# Shaping a minibinder against an ABM domain-containing protein

The target is an ABM domain-containing protein from Actinomycetes, possibly a single domain of the full protein.

Target sequence: MSPVIVVATISPKPGEEAAVRDAVLAAIPQVHAEPGCGKYALHEATGDSTDLVMIERWESMEALAAHGKAPALAELGKAIGNLLAAPLDVKTFTAVPAGDDDKGAV

Starting minibinder, 68 residues: DESEEDAKAMLQFFAAALQAILRALRQQARNDGSERIAKEYRDFLKYYRDLVNKAIKEEEEEEEEEED

Predicted starting complex, target first:
Amino acid sequence: MSPVIVVATISPKPGEEAAVRDAVLAAIPQVHAEPGCGKYALHEATGDSTDLVMIERWESMEALAAHGKAPALAELGKAIGNLLAAPLDVKTFTAVPAGDDDKGAV
Amino acid sequence: DESEEDAKAMLQFFAAALQAILRALRQQARNDGSERIAKEYRDFLKYYRDLVNKAIKEEEEEEEEEED
Repeated sequence: MSPVIVVATISPKPGEEAAVRDAVLAAIPQVHAEPGCGKYALHEATGDSTDLVMIERWESMEALAAHGKAPALAELGKAIGNLLAAPLDVKTFTAVPAGDDDKGAV
Repeated sequence: DESEEDAKAMLQFFAAALQAILRALRQQARNDGSERIAKEYRDFLKYYRDLVNKAIKEEEEEEEEEED
């Protein structure tokens, strides 16, 4: 089965940046325990943007679907759903492996 | 009303994430012709629809109580 890569952009309302970041961080240990979670890693924008980006690898589409129904995502949605300036931007990808196995795949 | 805003915010959060997963499942089912993935798509679609319907029903019940 092919891994699925997810890039999710989270855009906090002005003034809610720390609350959103902290809630996402608190969810990470539970997400890492979900079956098929290969990566779930939070990133901050380097410029003026306050956007956060979650970069994820799920070992199968079934694992990603299970994550979508899992308690950690539900709890996160309850905690931050009212704190976002825009809906989540969620995109999924499959790898185009090239070169070194470590460097050419997430 | 904070309760109503919380439900709307949760729905916005879930809809975006769940719709992205639904689209990926649908596309993989078409590409692979896999009944396994097609079944996962149908199960996930039911989950999403049930979640949305629950949120709508809760809003309707709150509106009825306020009018009475």

The site combines a helical stretch of the target, from M61 to I80, with loop residues such as N82 and L88 and the strand residues V90 and T92. The binder's first helix lies across this largely nonpolar surface, while its second meets target E62, A65, G68 and K69. All structures and binding effects described here are computed predictions, not measurements.

Each trial mutates the best design so far, called the parent sequence, and is compared with it.

## Trial 1: M10E

What happens when glutamate replaces methionine in the binder's first helix?

Predicted binding is improved, and M10E joins the parent sequence. Both side chains rest against target K78, and no salt bridge appears despite the new negative charge. Elsewhere, binder E40 gains contact with target E62, and binder F44 loses target G68. These contacts do not clearly explain the gain.

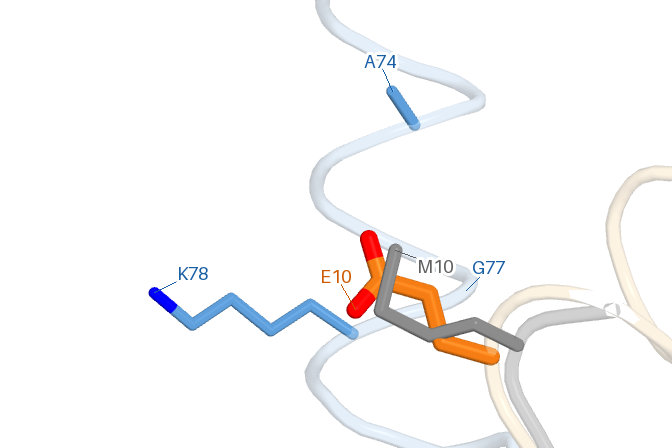
M10E is shown with the old side chain in gray, the new one in orange, and target A74, G77 and K78 in blue. Each close-up shows one of several predicted models, with close polar atoms joined by dashes; the description keeps to bonds found in a majority of the models.

## Trial 2: A20I and Y47F

How does the binder fare with a larger residue in helix 1 and one less hydroxyl in helix 2?

It is inferior by the score, so the parent sequence stays. Binder A20 sits against target V90, whereas isoleucine only grazes V90 and T92, and other first-helix contacts disappear. Binder F47 meets target K69 as tyrosine does. The branched isoleucine may displace the helix, though neither mutation is tested alone.

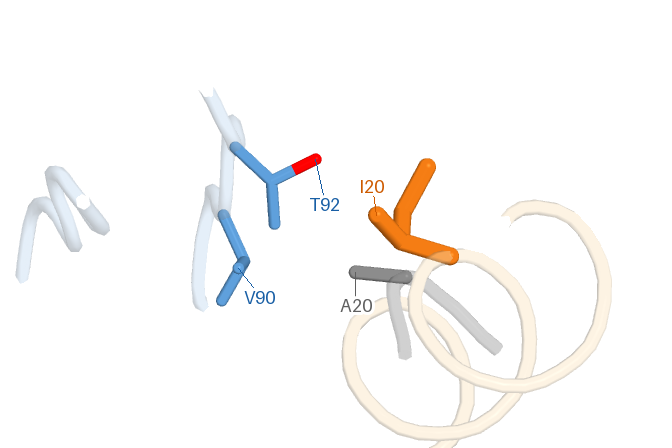
A20I is shown with target V90 and T92.

## Trial 3: A17Q

What does glutamine do in place of alanine midway along the binder's first helix?

It reduces predicted binding and is dropped. Alanine lightly brushes target L73, L88 and V90, while glutamine presses against L73 and V90. Placing a polar amide among these nonpolar groups probably costs more than the closer contact returns.

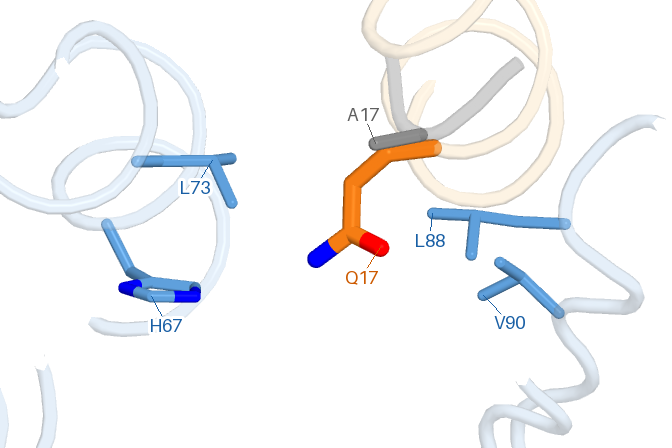
A17Q appears with target H67, L73, L88 and V90.

## Trial 4: E40Y and Y47F

How do these aromatic substitutions in the binder's second helix compare with the parent sequence?

The pair is inferior by the score and is not kept. Binder E40 touches target E62 and A65, but tyrosine retains only E62. Binder F47 stays against target K69. A rigid ring may fit position 40 poorly, although Y47F could also contribute.

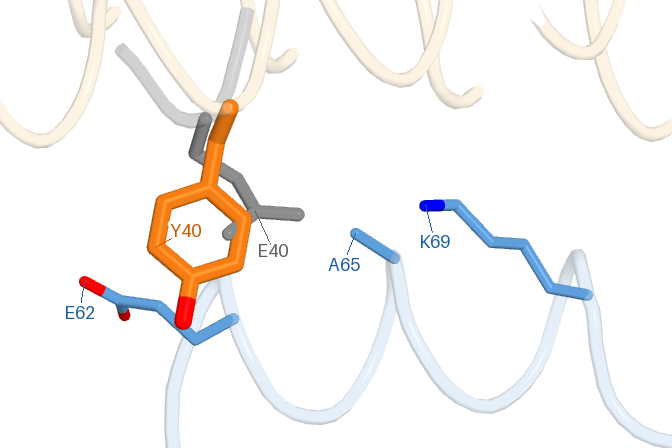
E40Y is drawn with target E62, A65 and K69.

## Trial 5: E59I

What follows from exchanging glutamate for isoleucine far along the binder's second helix?

Predicted binding is essentially unchanged, and the parent sequence stands. Neither residue makes lasting contact with the target, which probably explains the indifference. Binder F44 regains target G68 without evident benefit.

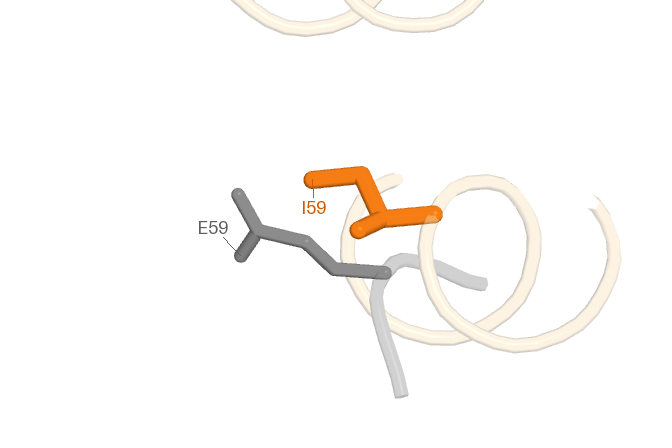
E59I is shown with no target residue near enough to draw.

## Trial 6: L18Q and I21V

What is the effect of making one first-helix side chain polar and shortening another?

Predicted binding is reduced, so both mutations are discarded. Binder L18 lies against target G68, whereas glutamine hydrogen-bonds to that residue's backbone. Binder V21 keeps isoleucine's contacts with target L64 and A65. The new bond may not repay the loss of nonpolar surface at the two positions.

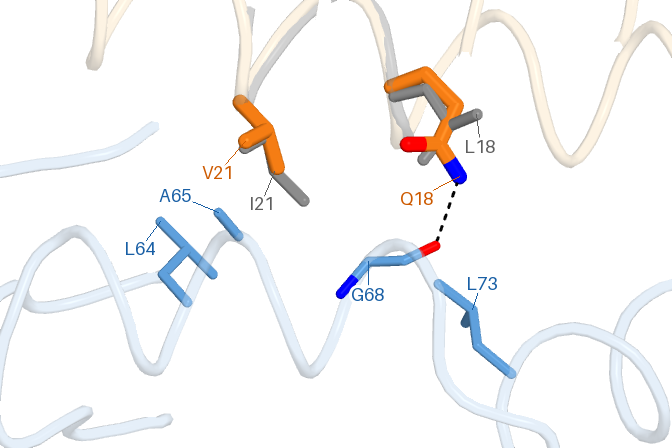
I21V and L18Q appear with target L64, A65, G68 and L73.

## Trial 7: A17G and L18F

How does the design respond to glycine and phenylalanine side by side in its first helix?

By the score it is inferior, and the parent sequence remains. Binder G17 keeps only a glancing contact with target V90, losing those with L73 and L88. Binder F18 meets target G68 as leucine does. Glycine may destabilize the helix, or the ring may fit awkwardly.

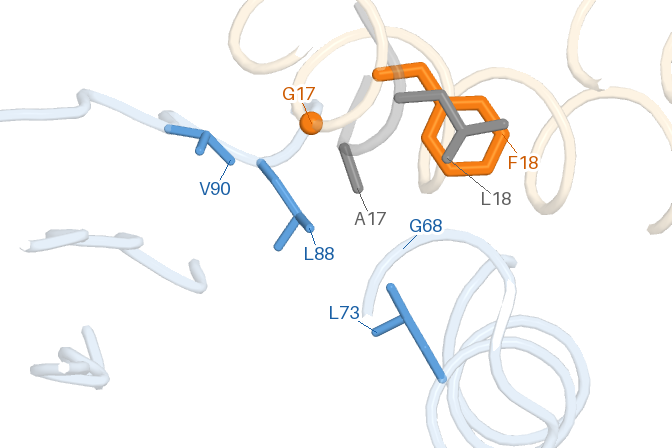
L18F and A17G are shown with target G68, L73, L88 and V90.

## Trial 8: F13W and L18I

What comes of a larger ring and a differently branched side chain in the binder's first helix?

Predicted binding is greatly reduced, and neither is kept. Binder W13 retains phenylalanine's contacts with target L73, L76, G77, I80, L84 and L88, adding a hydrogen bond to the L73 backbone. However, binder position 18 loses its hold on target G68, which binder F44 now touches, and binder F14 loses target L73. Crowding by tryptophan, isoleucine's altered shape, or both could be responsible.

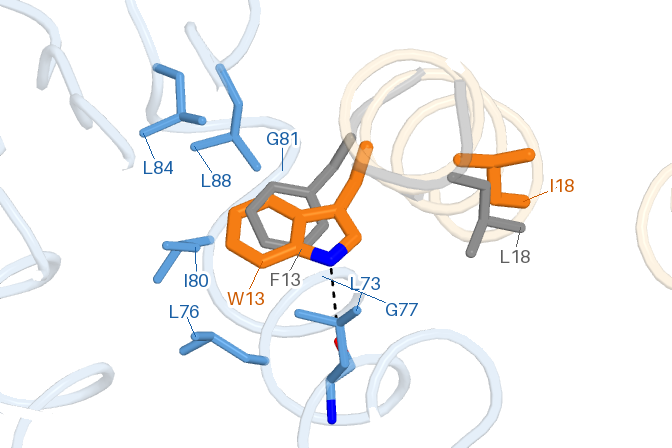
F13W and L18I are drawn with target L73, L76, G77, I80, L84 and L88.

## Trial 9: I21M and Q28M

How do two methionines in the binder's first helix perform?

This variant is inferior by the score and is set aside. Binder M21 keeps target L64 but trades A65 for G68, while binder M28 touches target M61 as glutamine does. Flexible methionine may fill isoleucine's space less snugly, but the two effects cannot be separated.

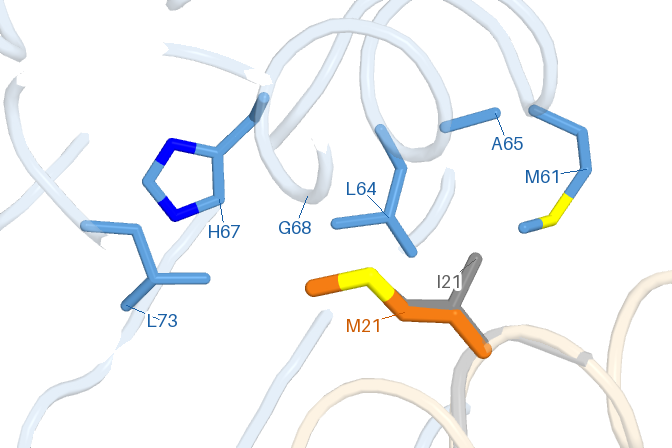
I21M appears with target M61, L64, A65 and G68.

## Trial 10: R23D and Y47A

What results from reversing a charge in helix 1 and removing a ring from helix 2?

Predicted binding is reduced, leaving the parent sequence in place. Binder R23 skims target V90, while aspartate has no consistent partner. Binder A47 scarcely reaches target K69, although binder F14 gains target G77. Losing the ring that lies against the lysine plausibly contributes.

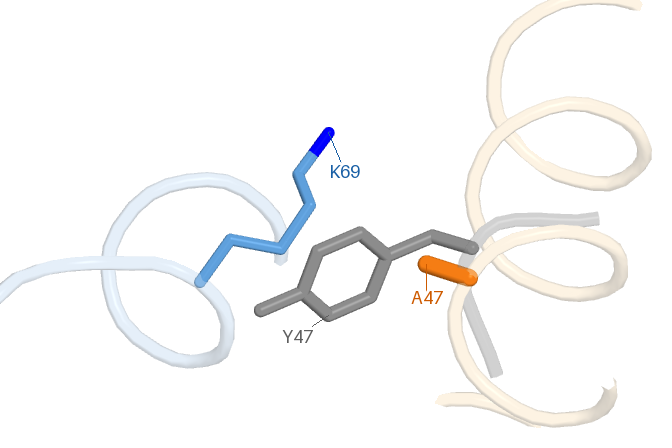
Y47A is shown with target K69.

## Trial 11: E10H

How does histidine compare with glutamate at binder position 10?

Histidine is inferior by the score, so glutamate stays. The contact with target K78 lapses, and nearby binder F13 loses target L73 and L76. This suggests that position 10 influences how the neighboring turn of helix sits on the target.

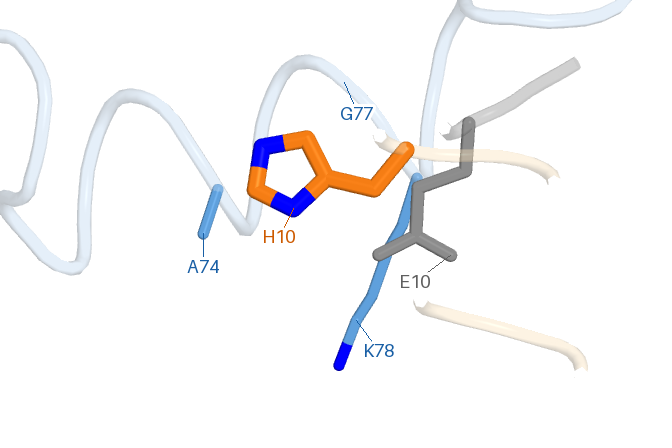
E10H is drawn with target A74, G77 and K78.

## Trial 12: L25V and F44R

What happens with a shorter side chain in helix 1 and arginine replacing a ring in helix 2?

Predicted binding is sharply reduced, and the pair is rejected. In the parent sequence, binder L25 contacts target M61, and binder F44 contacts target A65 and K69. The variant cannot be placed reliably on the target, so its contacts are unknown. Lost nonpolar packing and repulsion between arginine and target K69 are possible causes.

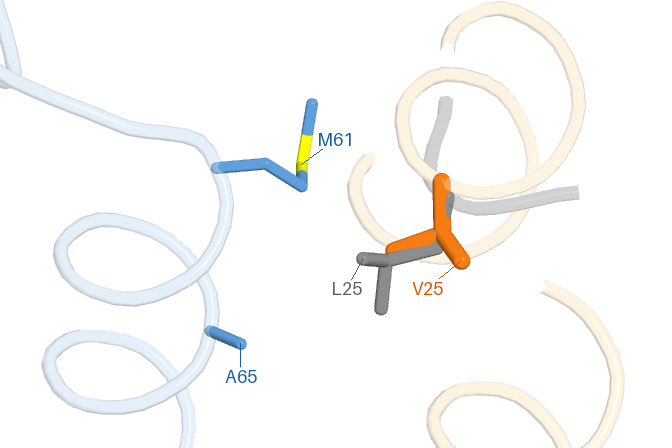
L25V appears with target M61 and A65.

## Trial 13: E10D and F13Y

How does the binder fare with a shorter acid and an added ring hydroxyl in its first helix?

It is inferior by the score, and neither mutation is retained. Binder D10 touches target G77 as well as K78, while binder Y13 keeps most of phenylalanine's partners but loses target L73. Binder D6 also loses its hydrogen bond to target N82, and binder Q28 leaves target M61. The hydroxyl may suit this nonpolar patch poorly, though aspartate could share the blame.

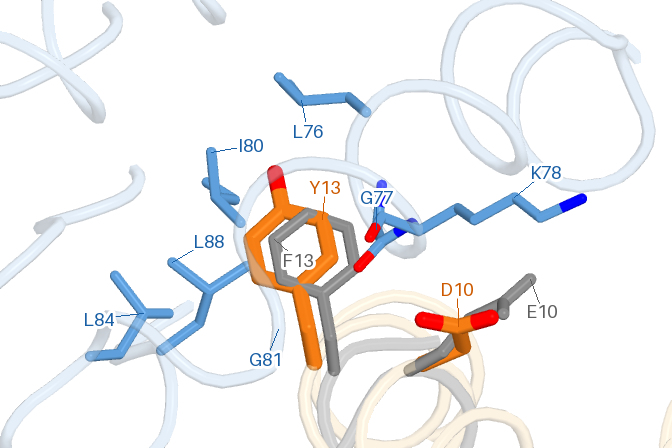
F13Y and E10D are shown with target L76, G77, K78, I80, L84 and L88.

## Trial 14: A9G and E40L

What do glycine in the binder's first helix and leucine in its second do together?

They improve predicted binding, and both enter the parent sequence. Binder L40 keeps target E62 and A65 and also reaches M61. Binder G9 only brushes target G81 and N82, where alanine sits closely, and binder F13 loses target L84. Leucine plausibly helps by adding nonpolar contact and removing an acid beside target E62, but its contribution is not isolated.

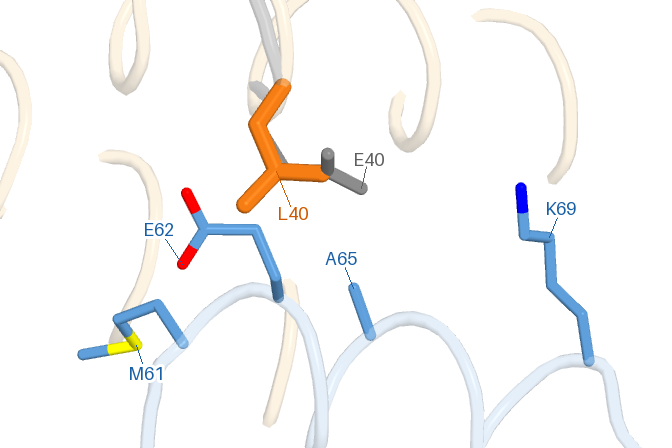
E40L is drawn with target M61, E62, A65 and K69.

## Trial 15: A17Q

How does glutamine at binder position 17 behave with G9 and L40 present?

Predicted binding is again reduced, so alanine remains. As before, faint contacts with target L73, L88 and V90 give way to firmer ones with L73 and V90. The repeat supports the inference that this space disfavors a larger, polar side chain.

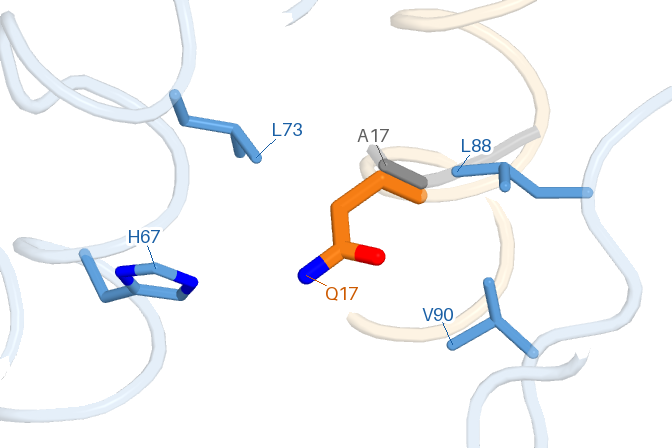
A17Q is shown with target H67, L73, L88 and V90.

## Trial 16: I21A and Y47D

What is the outcome of placing alanine in helix 1 and aspartate in helix 2?

The design is far inferior by the score and is dropped. Binder I21 and Y47 rest on target L64 and K69, respectively, but the variant yields no trustworthy bound arrangement. Removing two substantial packing surfaces probably outweighs any attraction between aspartate and the lysine.

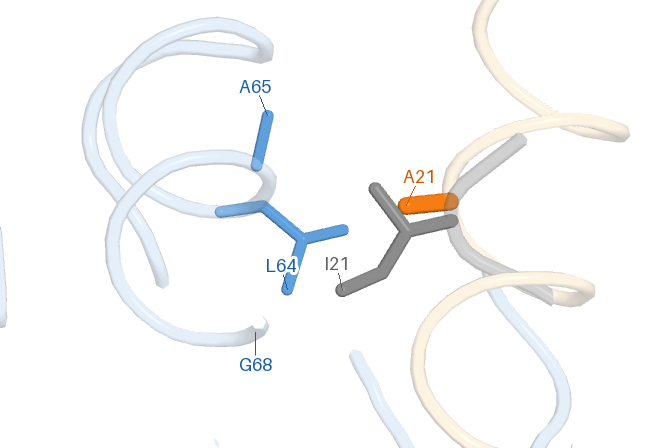
I21A appears with target L64, A65 and G68.

## Trial 17: A20D and L40M

How does the binder respond to aspartate facing the target's strand and methionine in helix 2?

Predicted binding is greatly reduced, and the parent sequence holds. Binder D20 still touches target V90 but brings a negative charge near target D89. Binder M40 keeps only target E62, losing M61 and A65, while binder A16 gains target P87. Charge repulsion and lost packing may both contribute.

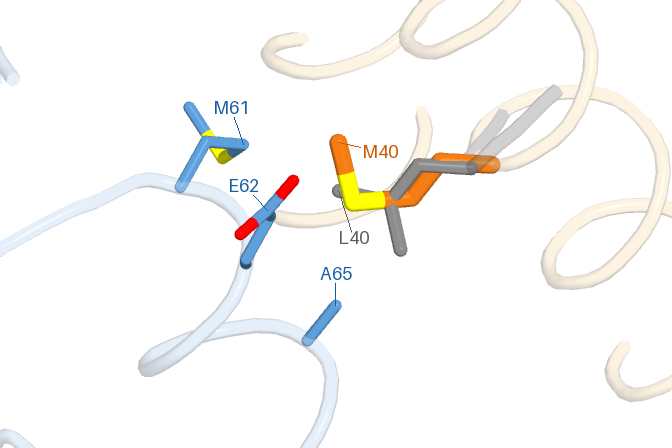
L40M is drawn with target M61, E62 and A65.

## Trial 18: E10V and L25I

What do two beta-branched residues do in the binder's first helix?

The variant is superior by the score, and both mutations are kept. Binder V10 meets target K78 as glutamate does, and binder I25 meets target M61 as leucine does. The unchanged partners leave the gain unexplained, but valine's acceptance suggests that position 10 needs no negative charge.

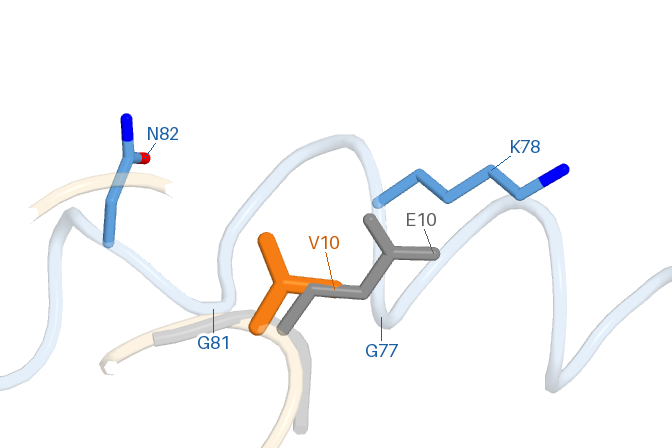
E10V is shown with target G77, K78, G81 and N82.

## The resulting design

The best design comes from trial 18 and carries A9G, M10V, L25I and E40L relative to the start. It is far superior to the starting design by the score, and its interface is predicted with confidence.

Final sequence: DESEEDAKGVLQFFAAALQAILRAIRQQARNDGSERIAKLYRDFLKYYRDLVNKAIKEEEEEEEEEED

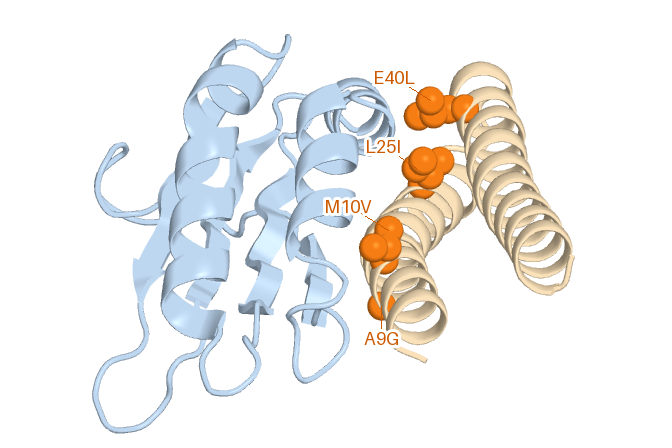
The whole final complex shows the target in pale blue and the binder in pale orange, with side chains that differ from the start as orange spheres.

## What this target wants from a binder

The predictions favor a mostly nonpolar face with closely fitted side chains, although paired mutations leave many individual preferences uncertain. In the binder's first helix, F13 covers target L73, L76, G77, I80 and L88, with binder F14 alongside. Binder L18 meets target G68, binder I21 meets target L64, and binder I25 meets target M61. Small alanines suit binder positions 17 and 20 near target V90, and valine serves at position 10 against target K78.

In the second helix, the favored design places L40 against target M61, E62 and A65, and the rings of binder F44 and Y47 against target K69. It also has a hydrogen bond from binder D6 to target N82 and a salt bridge from binder R36 to target E62, neither tested directly.

The predictions argue against glutamine at binder position 17, histidine at 10, and bulk or negative charge at 20. They also disfavor variants that enlarge F13, replace L18 or I21, or exchange the rings at 44 and 47 for small or charged residues. An added hydrogen bond is no assurance of better predicted binding when the surrounding nonpolar fit changes with it.